The target is an anti-sigma factor antagonist from Mesoaciditogaceae.

Target sequence: MEIRKNGNDSLAILKGELDAYQSIDFKKRMIEEAINATNKRILVDMTNLSYIDSAGLGALVSLLKRANEGSKEIRFFGMRNNVKKIFELTKLNMIFKIFDTYEEASA

Starting nanobody, numbered sequentially along the chain: QVQLQESGGGLVQPGGSLRLSCAASGSTISDQILGWYRQAPGKQREPVAISYPGGPTAYAEPVKGRFTISRDNAQNKVYLQMNSLKPEDTAVYYCWLFDLSTGKSSWGQGTQVTVSS

The two are predicted to dock like this:
């Protein structure tokens, strides 16, 4: 995972899988490098995320709660169809701001 | 095997309030996605309110501001507080659990809510 900063945005670039093993580091780094940053908006690039399991979903839900507590907006983009289906099944699409592209998410 | 049992349904006048309860057994609810769905006659079952681990909630637009989902992890129960009820809320209400560890859904048997004068 790479985190970049540009203006008022923190951009987190996910790769590979978000499972039980990766979720611990993901949460820690997102809190330290994005939630605790001065930037007001967090963009999460899911273009290269190939897999997410229930532990990964729990990590994203925990991140949303932390962002809301810190008055940060969080937006997601680039989800592959397999990840989109999991979000629809669990109804996370009802609470997450999801976009197709970086341009739409950053507008 | 997760089992869910709803209670608290009944007949209520428009503008009234009702609280639904769902008792879970066979699994603890603390790390699970829990929710309430409803099904009106001749319609498909639809989500009403969902509680995610760690506190986030989601509500269907027609119930937003009127319904509140909550959970009691110690008693292994989830609740739906329904205020300002309307005839359009008449339905069978189902408790739903999505097991994050297995990826499987479990459903209760349903409880009838009827909002009528």
């Amino acid at each position: 995972m790479e985190i970049r900063k540009n203006g008022n945005d923190s951009l987190a670039i996910l790769k590979g899988e978000l499972d039980a093993y990766q979720s611990i580091d993901f949460k820690k780094r997102m809190i330290e490098e994005a939630i605790n940053a001065t930037n007001k908006r967090i963009l999460v690039d899911m273009t290269n995320l190939s897999y997410i399991d229930s532990a990964g979903l729990g990590a994203l839900v925990s991140l949303l709660k932390r962002a809301n507590e810190g008055s940060k907006e969080i937006r997601f983009f680039g989800m592959r169809n397999n990840v989109k289906k999991i979000f629809e099944l669990t109804k996370l699409n009802m609470i997450f701001k999801i976009f197709d592209t970086y341009e739409e998410a950053s507008a | 095997q997760v089992q869910l049992q709803e209670s608290g349904g009944g007949l209520v006048q428009p503008g009234g309030s009702l609280r639904l309860s769902c008792a879970a057994s066979g699994s603890t609810i603390s790390d699970q996605i829990l929710g309430w769905y409803r099904q009106a006659p001749g319609k498909q079952r639809e989500p009403v309110a969902i509680s995610y681990p760690g506190g986030p909630t989601a509500y269907a637009e027609p119930v937003k501001g009127r319904f509140t989902i909550s959970r009691d992890n110690a008693q292994n129960k989830v609740y739906l507080q329904m205020n300002s009820l309307k005839p359009e809320d008449t339905a069978v209400y189902y408790c739903w659990l999505f097991d994050l560890s297995t990826g499987k859904s479990s459903w209760g048997q349903g409880t009838q809510v009827t909002v009528s004068s």

All structures here are computed, and every gain, loss or lack of change is an estimate rather than a measurement.

## Position 53

What happens with P53L, at a binder CDR2 proline that only grazes target V61?

Predicted affinity is about the same, and the starting sequence remains the working design. The leucine brushes target G58 and V61 without settling against either, so its extra bulk probably buries little surface.

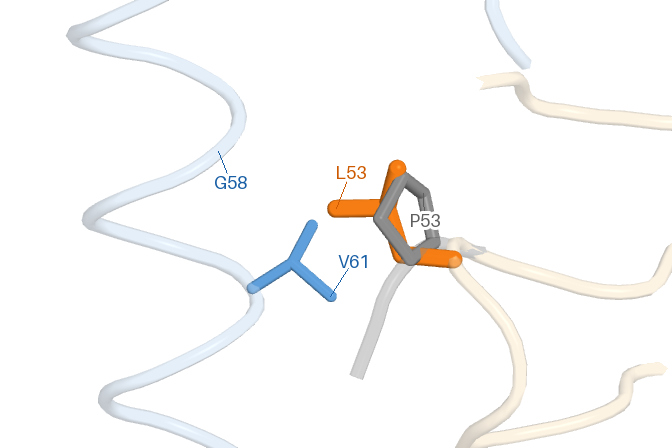
P53L near target G58 and V61, with the old side chain in gray, the new one in orange and target residues in blue. The close-ups each come from a single predicted structure, whose polar contacts are dashed; the description keeps to bonds found in a majority of the models.

## Positions 59 and 103

How does the binder respond to Y59F/G103M, where Y59 in CDR2 skims target M94 and G103 in CDR3 has no stable contact?

The predicted effect is positive, and this variant becomes the working design. F59 still only skims M94, but M103 rests against target I86, and binder P47 now meets M94. Added hydrophobic contact is a plausible reason, though neither substitution is tested alone.

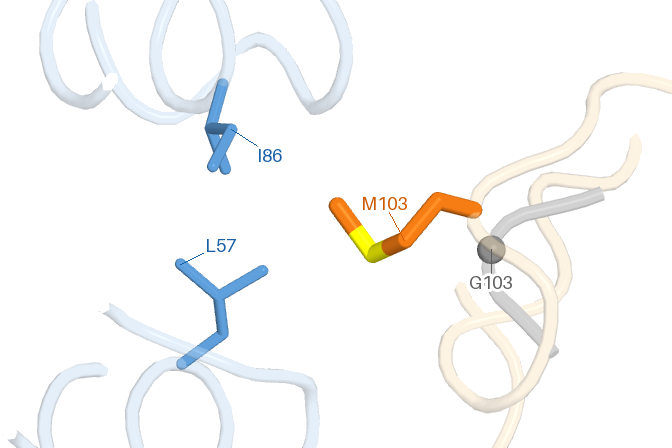
G103M with target L57 and I86.

## Position 33

Binder I33 in CDR1 lies against target T90, so what does I33N do?

It is expected to reduce affinity, and I33 stays. Asparagine hardly reaches T90. Threonine offers a methyl group as well as a hydroxyl, and a nonpolar side chain probably covers it better than an amide does.

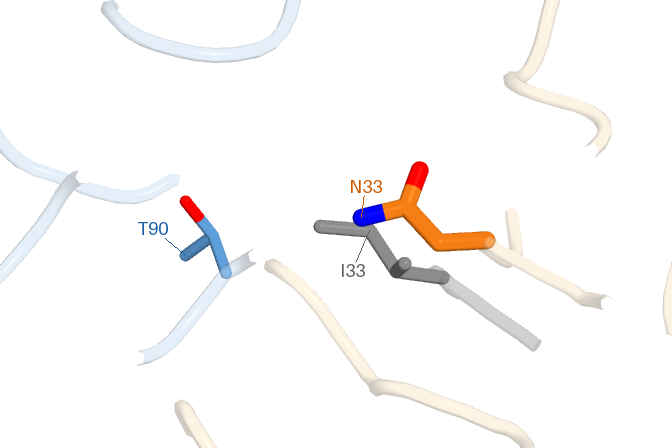
I33N beside target T90.

## Position 56

What comes of P56L, at a CDR2 proline that sits against target V61?

Predicted binding is stronger, and L56 joins the working design. The leucine reaches target L64, K65 and I95, while binder Y52 loses its packing with V61 and binder L100 loosens from target S54 and L57. Covering the hydrophobic patch at L64 and I95 apparently outweighs those losses.

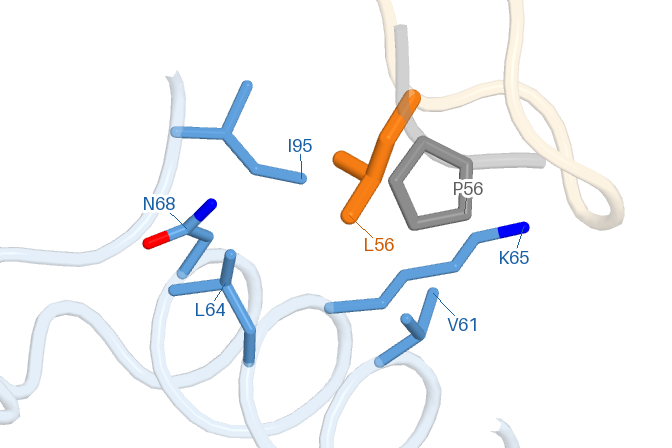
P56L among target V61, L64, K65, N68 and I95.

## Positions 56 and 59

Binder L56 contacts target L64, K65 and I95, and F59 lightly touches M94. How does L56I/F59G fare?

Predicted affinity is lower, so the variant is set aside. I56 meets V61 and K65 but misses L64 and I95, although binder L100 regains target L57. G59 still grazes M94. Isoleucine's shorter reach may be responsible, but so may glycine, which removes an aromatic ring and loosens the backbone.

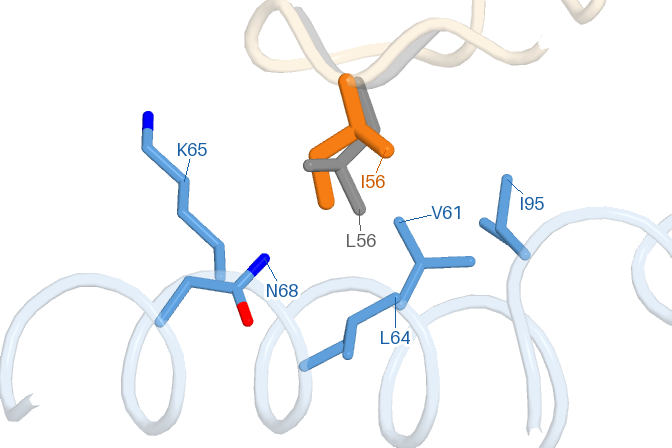
L56I with target V61, L64, K65, N68 and I95.

## Positions 54 and 56

What about G54D/L56F, where the backbone of binder G54 hydrogen-bonds to target K65 and L56 lies against L64, K65 and I95?

The pair is predicted to diminish binding and is not kept. F56 retains leucine's partners and adds target V61, while D54 sits against V61 and loses the hydrogen bond. A carboxylate beside a valine could be costly, or the ring could be too bulky; this variant cannot separate the two.

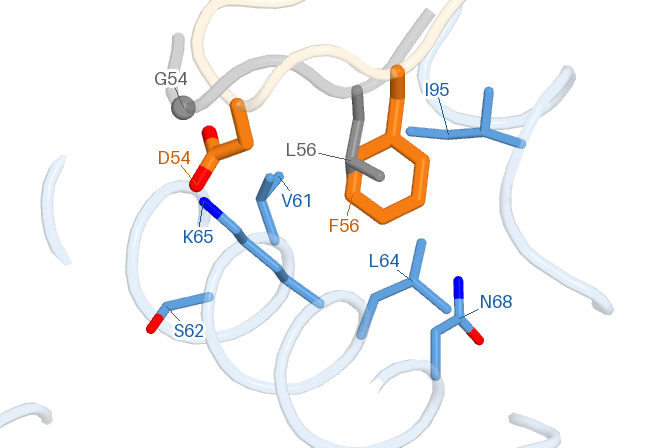
G54D/L56F near target V61, S62, L64, K65 and I95.

## Positions 98 and 100

In CDR3, F98 rests on target L89 and T90, while L100 just brushes S54, L57 and T90. What does F98L/L100F change?

The predicted effect is neutral, and the working design stands. L98 keeps only T90, F100 settles against S54 and L57, and binder M103 leaves target I86. Gains and losses along the loop may cancel.

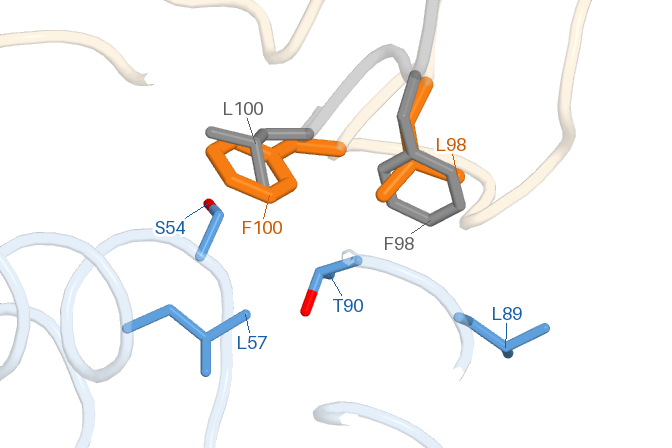
F98L/L100F with target S54, L57, L89 and T90.

## Positions 56 and 96

How does L56M/W96L turn out, given that binder L56 touches target L64, K65 and I95, and W96 in CDR3 leans on T90?

Predicted binding is much weaker, and both substitutions are dropped. M56 trades I95 for V61, and L96 makes no lasting contact. Losing the broad tryptophan ring at T90 is a likely cost, but the methionine may contribute too.

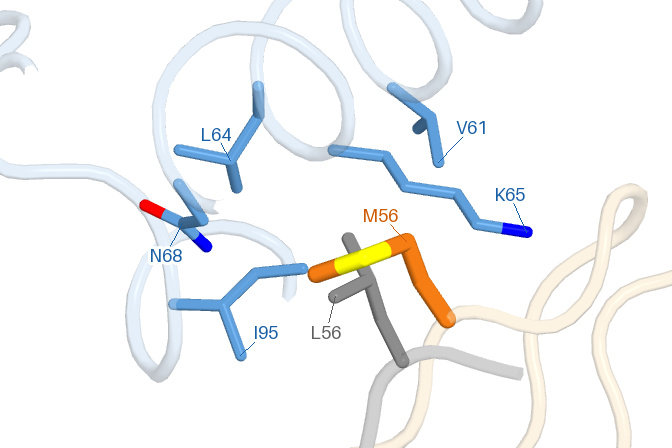
L56M among target V61, L64, K65, N68 and I95.

## Position 101

Binder S101 in CDR3 has no steady partner on the target. Does S101E make a difference?

Predicted affinity hardly moves, and serine stays. Binder L56 picks up target V61, but the glutamate finds no partner, so its charge probably remains in solvent.

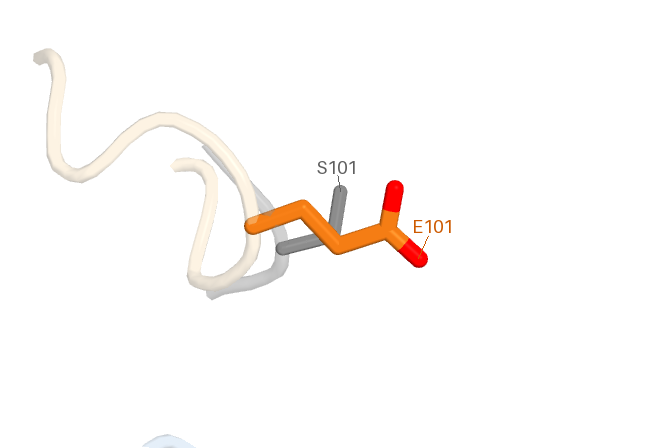
S101E, with no target residue close enough to be drawn.

## Position 58

What is the effect of A58S, at a CDR2 alanine nestled against target M94?

It is expected to leave affinity about level and is not adopted. Serine keeps the M94 contact, and binder I33 gains target L92. There seems to be room for either small side chain.

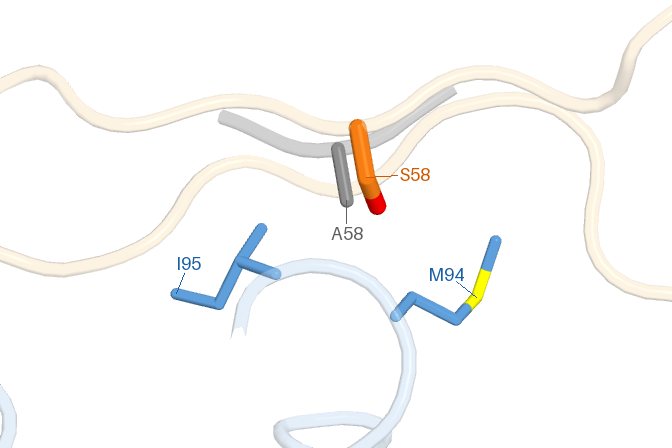
A58S beside target M94 and I95.

## Position 98

With binder F98 lying across target L89 and T90, what does F98W do?

Predicted binding is essentially unchanged, so F98 remains. Tryptophan covers the same residues. Elsewhere, binder I33 reaches target L92, and binder L100 gains L57 and a backbone hydrogen bond to S54. The contacts do not explain why these additions bring no benefit.

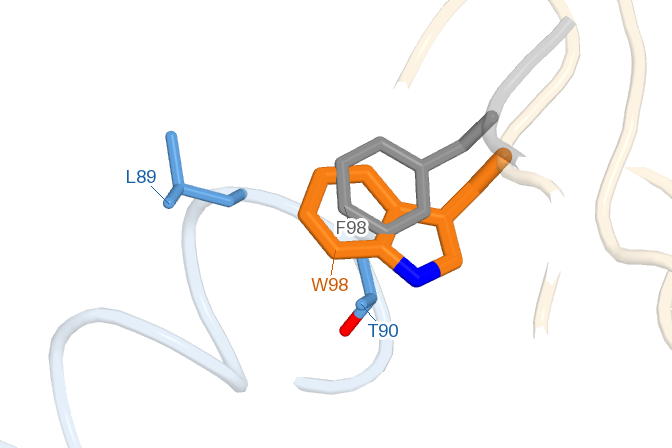
F98W against target L89 and T90.

## Position 50

Binder I50 in CDR2 lies against target K91. What follows from I50Q?

The predicted effect is strongly negative, and isoleucine is retained. Glutamine also contacts K91, so the contacts alone do not account for the drop. Isoleucine may better suit the hydrocarbon stem of the lysine, or better support the binder's own strand.

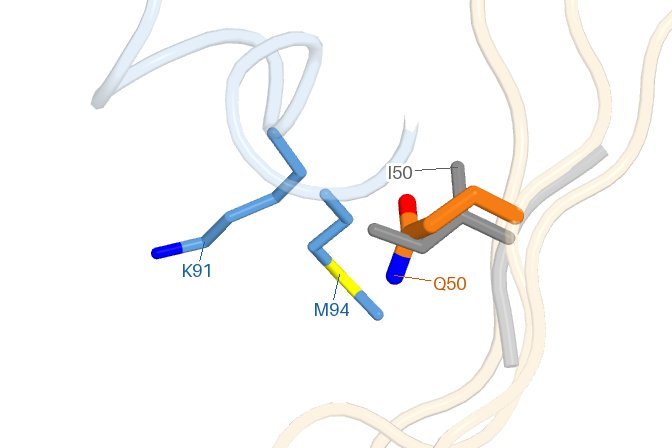
I50Q near target K91 and M94.

## Position 54

How does G54L fare, at the CDR2 glycine whose backbone hydrogen-bonds to target K65?

It is predicted to boost binding greatly and enters the working design. Leucine keeps the hydrogen bond and adds contact with target V61, S62 and K65. Binder I33 gains target L92 and binder W96 gains K91, while I50 eases away from K91. The side chain probably fills space that glycine leaves empty along the target helix.

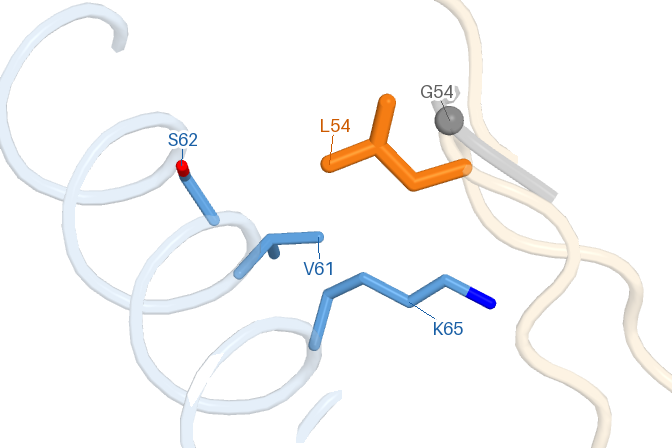
G54L with target V61, S62 and K65.

## An isomer at position 54

Binder L54 now touches target V61, S62 and K65 and hydrogen-bonds to K65. What does L54I do?

Predicted affinity is lower, and leucine stays. Isoleucine keeps the same partners, but the rest of the interface shifts. Binder I33 loses target L92, and binder Y52 and W96 stop packing with K91. In exchange, binder I50 regains K91 and Y52 hydrogen-bonds to the backbone of T90 and L92. Branching next to the backbone may seat the loop less favorably.

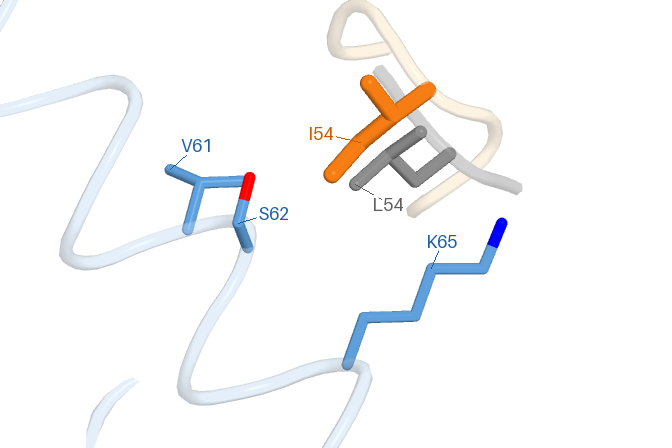
L54I with target V61, S62 and K65.

## Position 101 revisited

With L54 in place, binder S101 still has no stable target contact. How does S101E behave in this setting?

The predicted effect is again neutral, and the working design is unchanged. The glutamate engages nothing, which fits a position outside the binding surface.

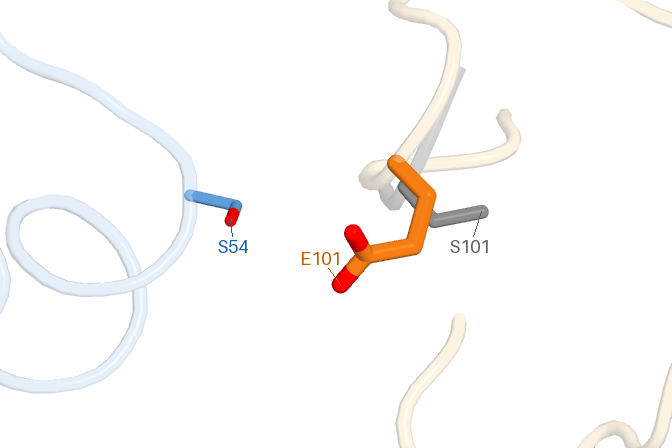
S101E with target S54.

## Position 50 revisited

Binder I50 now only grazes target K91 and M94. What happens with I50P?

It is expected to reduce affinity and is not carried forward. Proline sits closer to both residues, binder P47 gains K91, and binder Y52 hydrogen-bonds to the backbone of target T90 and L92. However, binder I33 loses L92 and L54 loses target V61. Proline may distort the strand, which together with the glutamine result suggests a supporting role for I50.

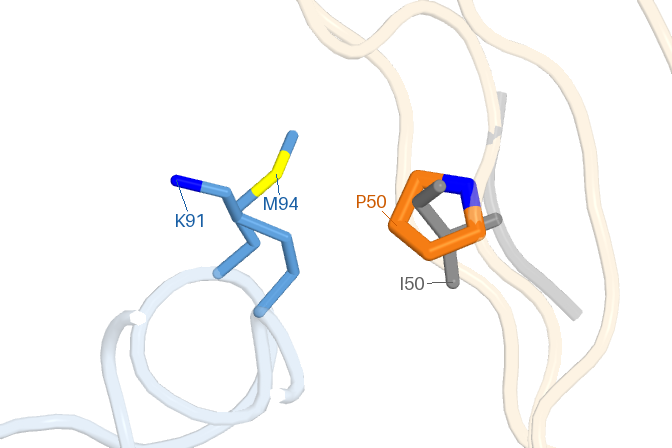
I50P near target K91 and M94.

## Positions 52 and 56

Binder Y52 in CDR2 hydrogen-bonds to the backbone of target K91 and lies against K91, L92 and I95, while L56 touches L64 and I95. What does Y52R/L56A bring?

Predicted binding is far weaker, and the variant is discarded. No reliable bound arrangement emerges, so its contacts cannot be read. Putting a charge by a hydrophobic patch while trimming the neighboring leucine plausibly undermines the interface, though neither substitution is isolated.

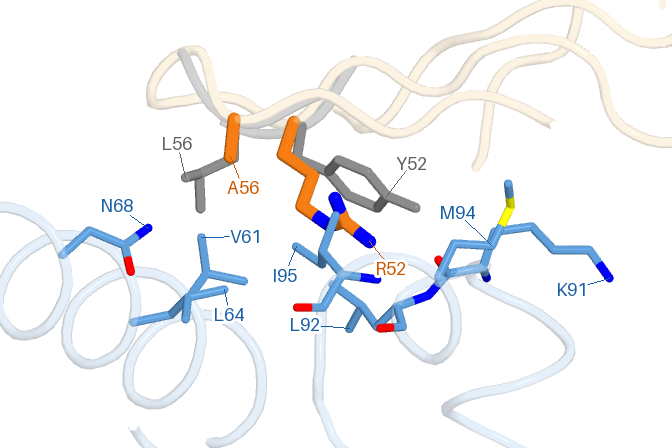
Y52R/L56A laid onto the earlier design's pose, with target L64, K91, L92 and I95 among the residues drawn.

## The resulting design

The best design carries G54L/P56L/Y59F/G103M. Its predicted binding is much stronger than that of the starting nanobody, and its interface is modelled with confidence.

Final sequence: QVQLQESGGGLVQPGGSLRLSCAASGSTISDQILGWYRQAPGKQREPVAISYPLGLTAFAEPVKGRFTISRDNAQNKVYLQMNSLKPEDTAVYYCWLFDLSTMKSSWGQGTQVTVSS

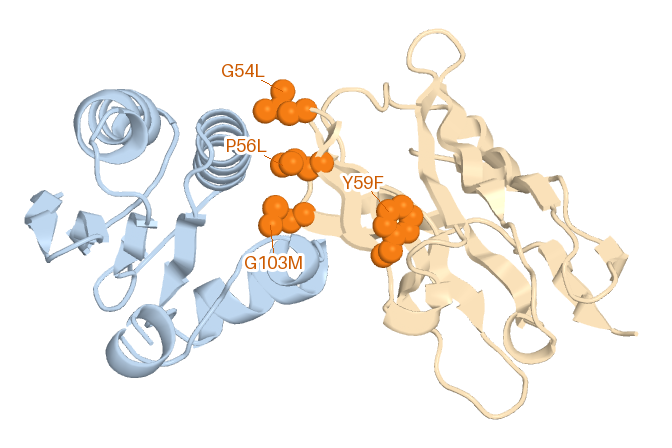
The whole final complex, with the target in pale blue, the binder in pale orange and the side chains that differ from the start as orange spheres.

## What this target wants

The predictions favor hydrophobic coverage of the target helix running from V61 to K65. Leucine does best among the residues tried at binder positions 54 and 56. L54 covers V61, S62 and K65 while keeping a backbone hydrogen bond, and L56 reaches L64 and I95. Shape matters as well, since even isoleucine at 54 lowers predicted affinity.

Around target T90 to I95, the predictions favor keeping binder I33 and I50, along with the aromatic Y52 and W96, although those rings are only replaced in paired substitutions. Position 98 accepts phenylalanine or tryptophan against target L89 and T90, and position 58 accepts alanine or serine against M94. Binder M103 adds contact with target I86, but its benefit is not separated from that of F59.

The changes to avoid are polar amides at binder positions 33 and 50, proline at 50, and paired substitutions that remove L56. Leucine at 53 and glutamate at 101 offer no predicted gain, and extra contacts do not by themselves signal stronger predicted binding.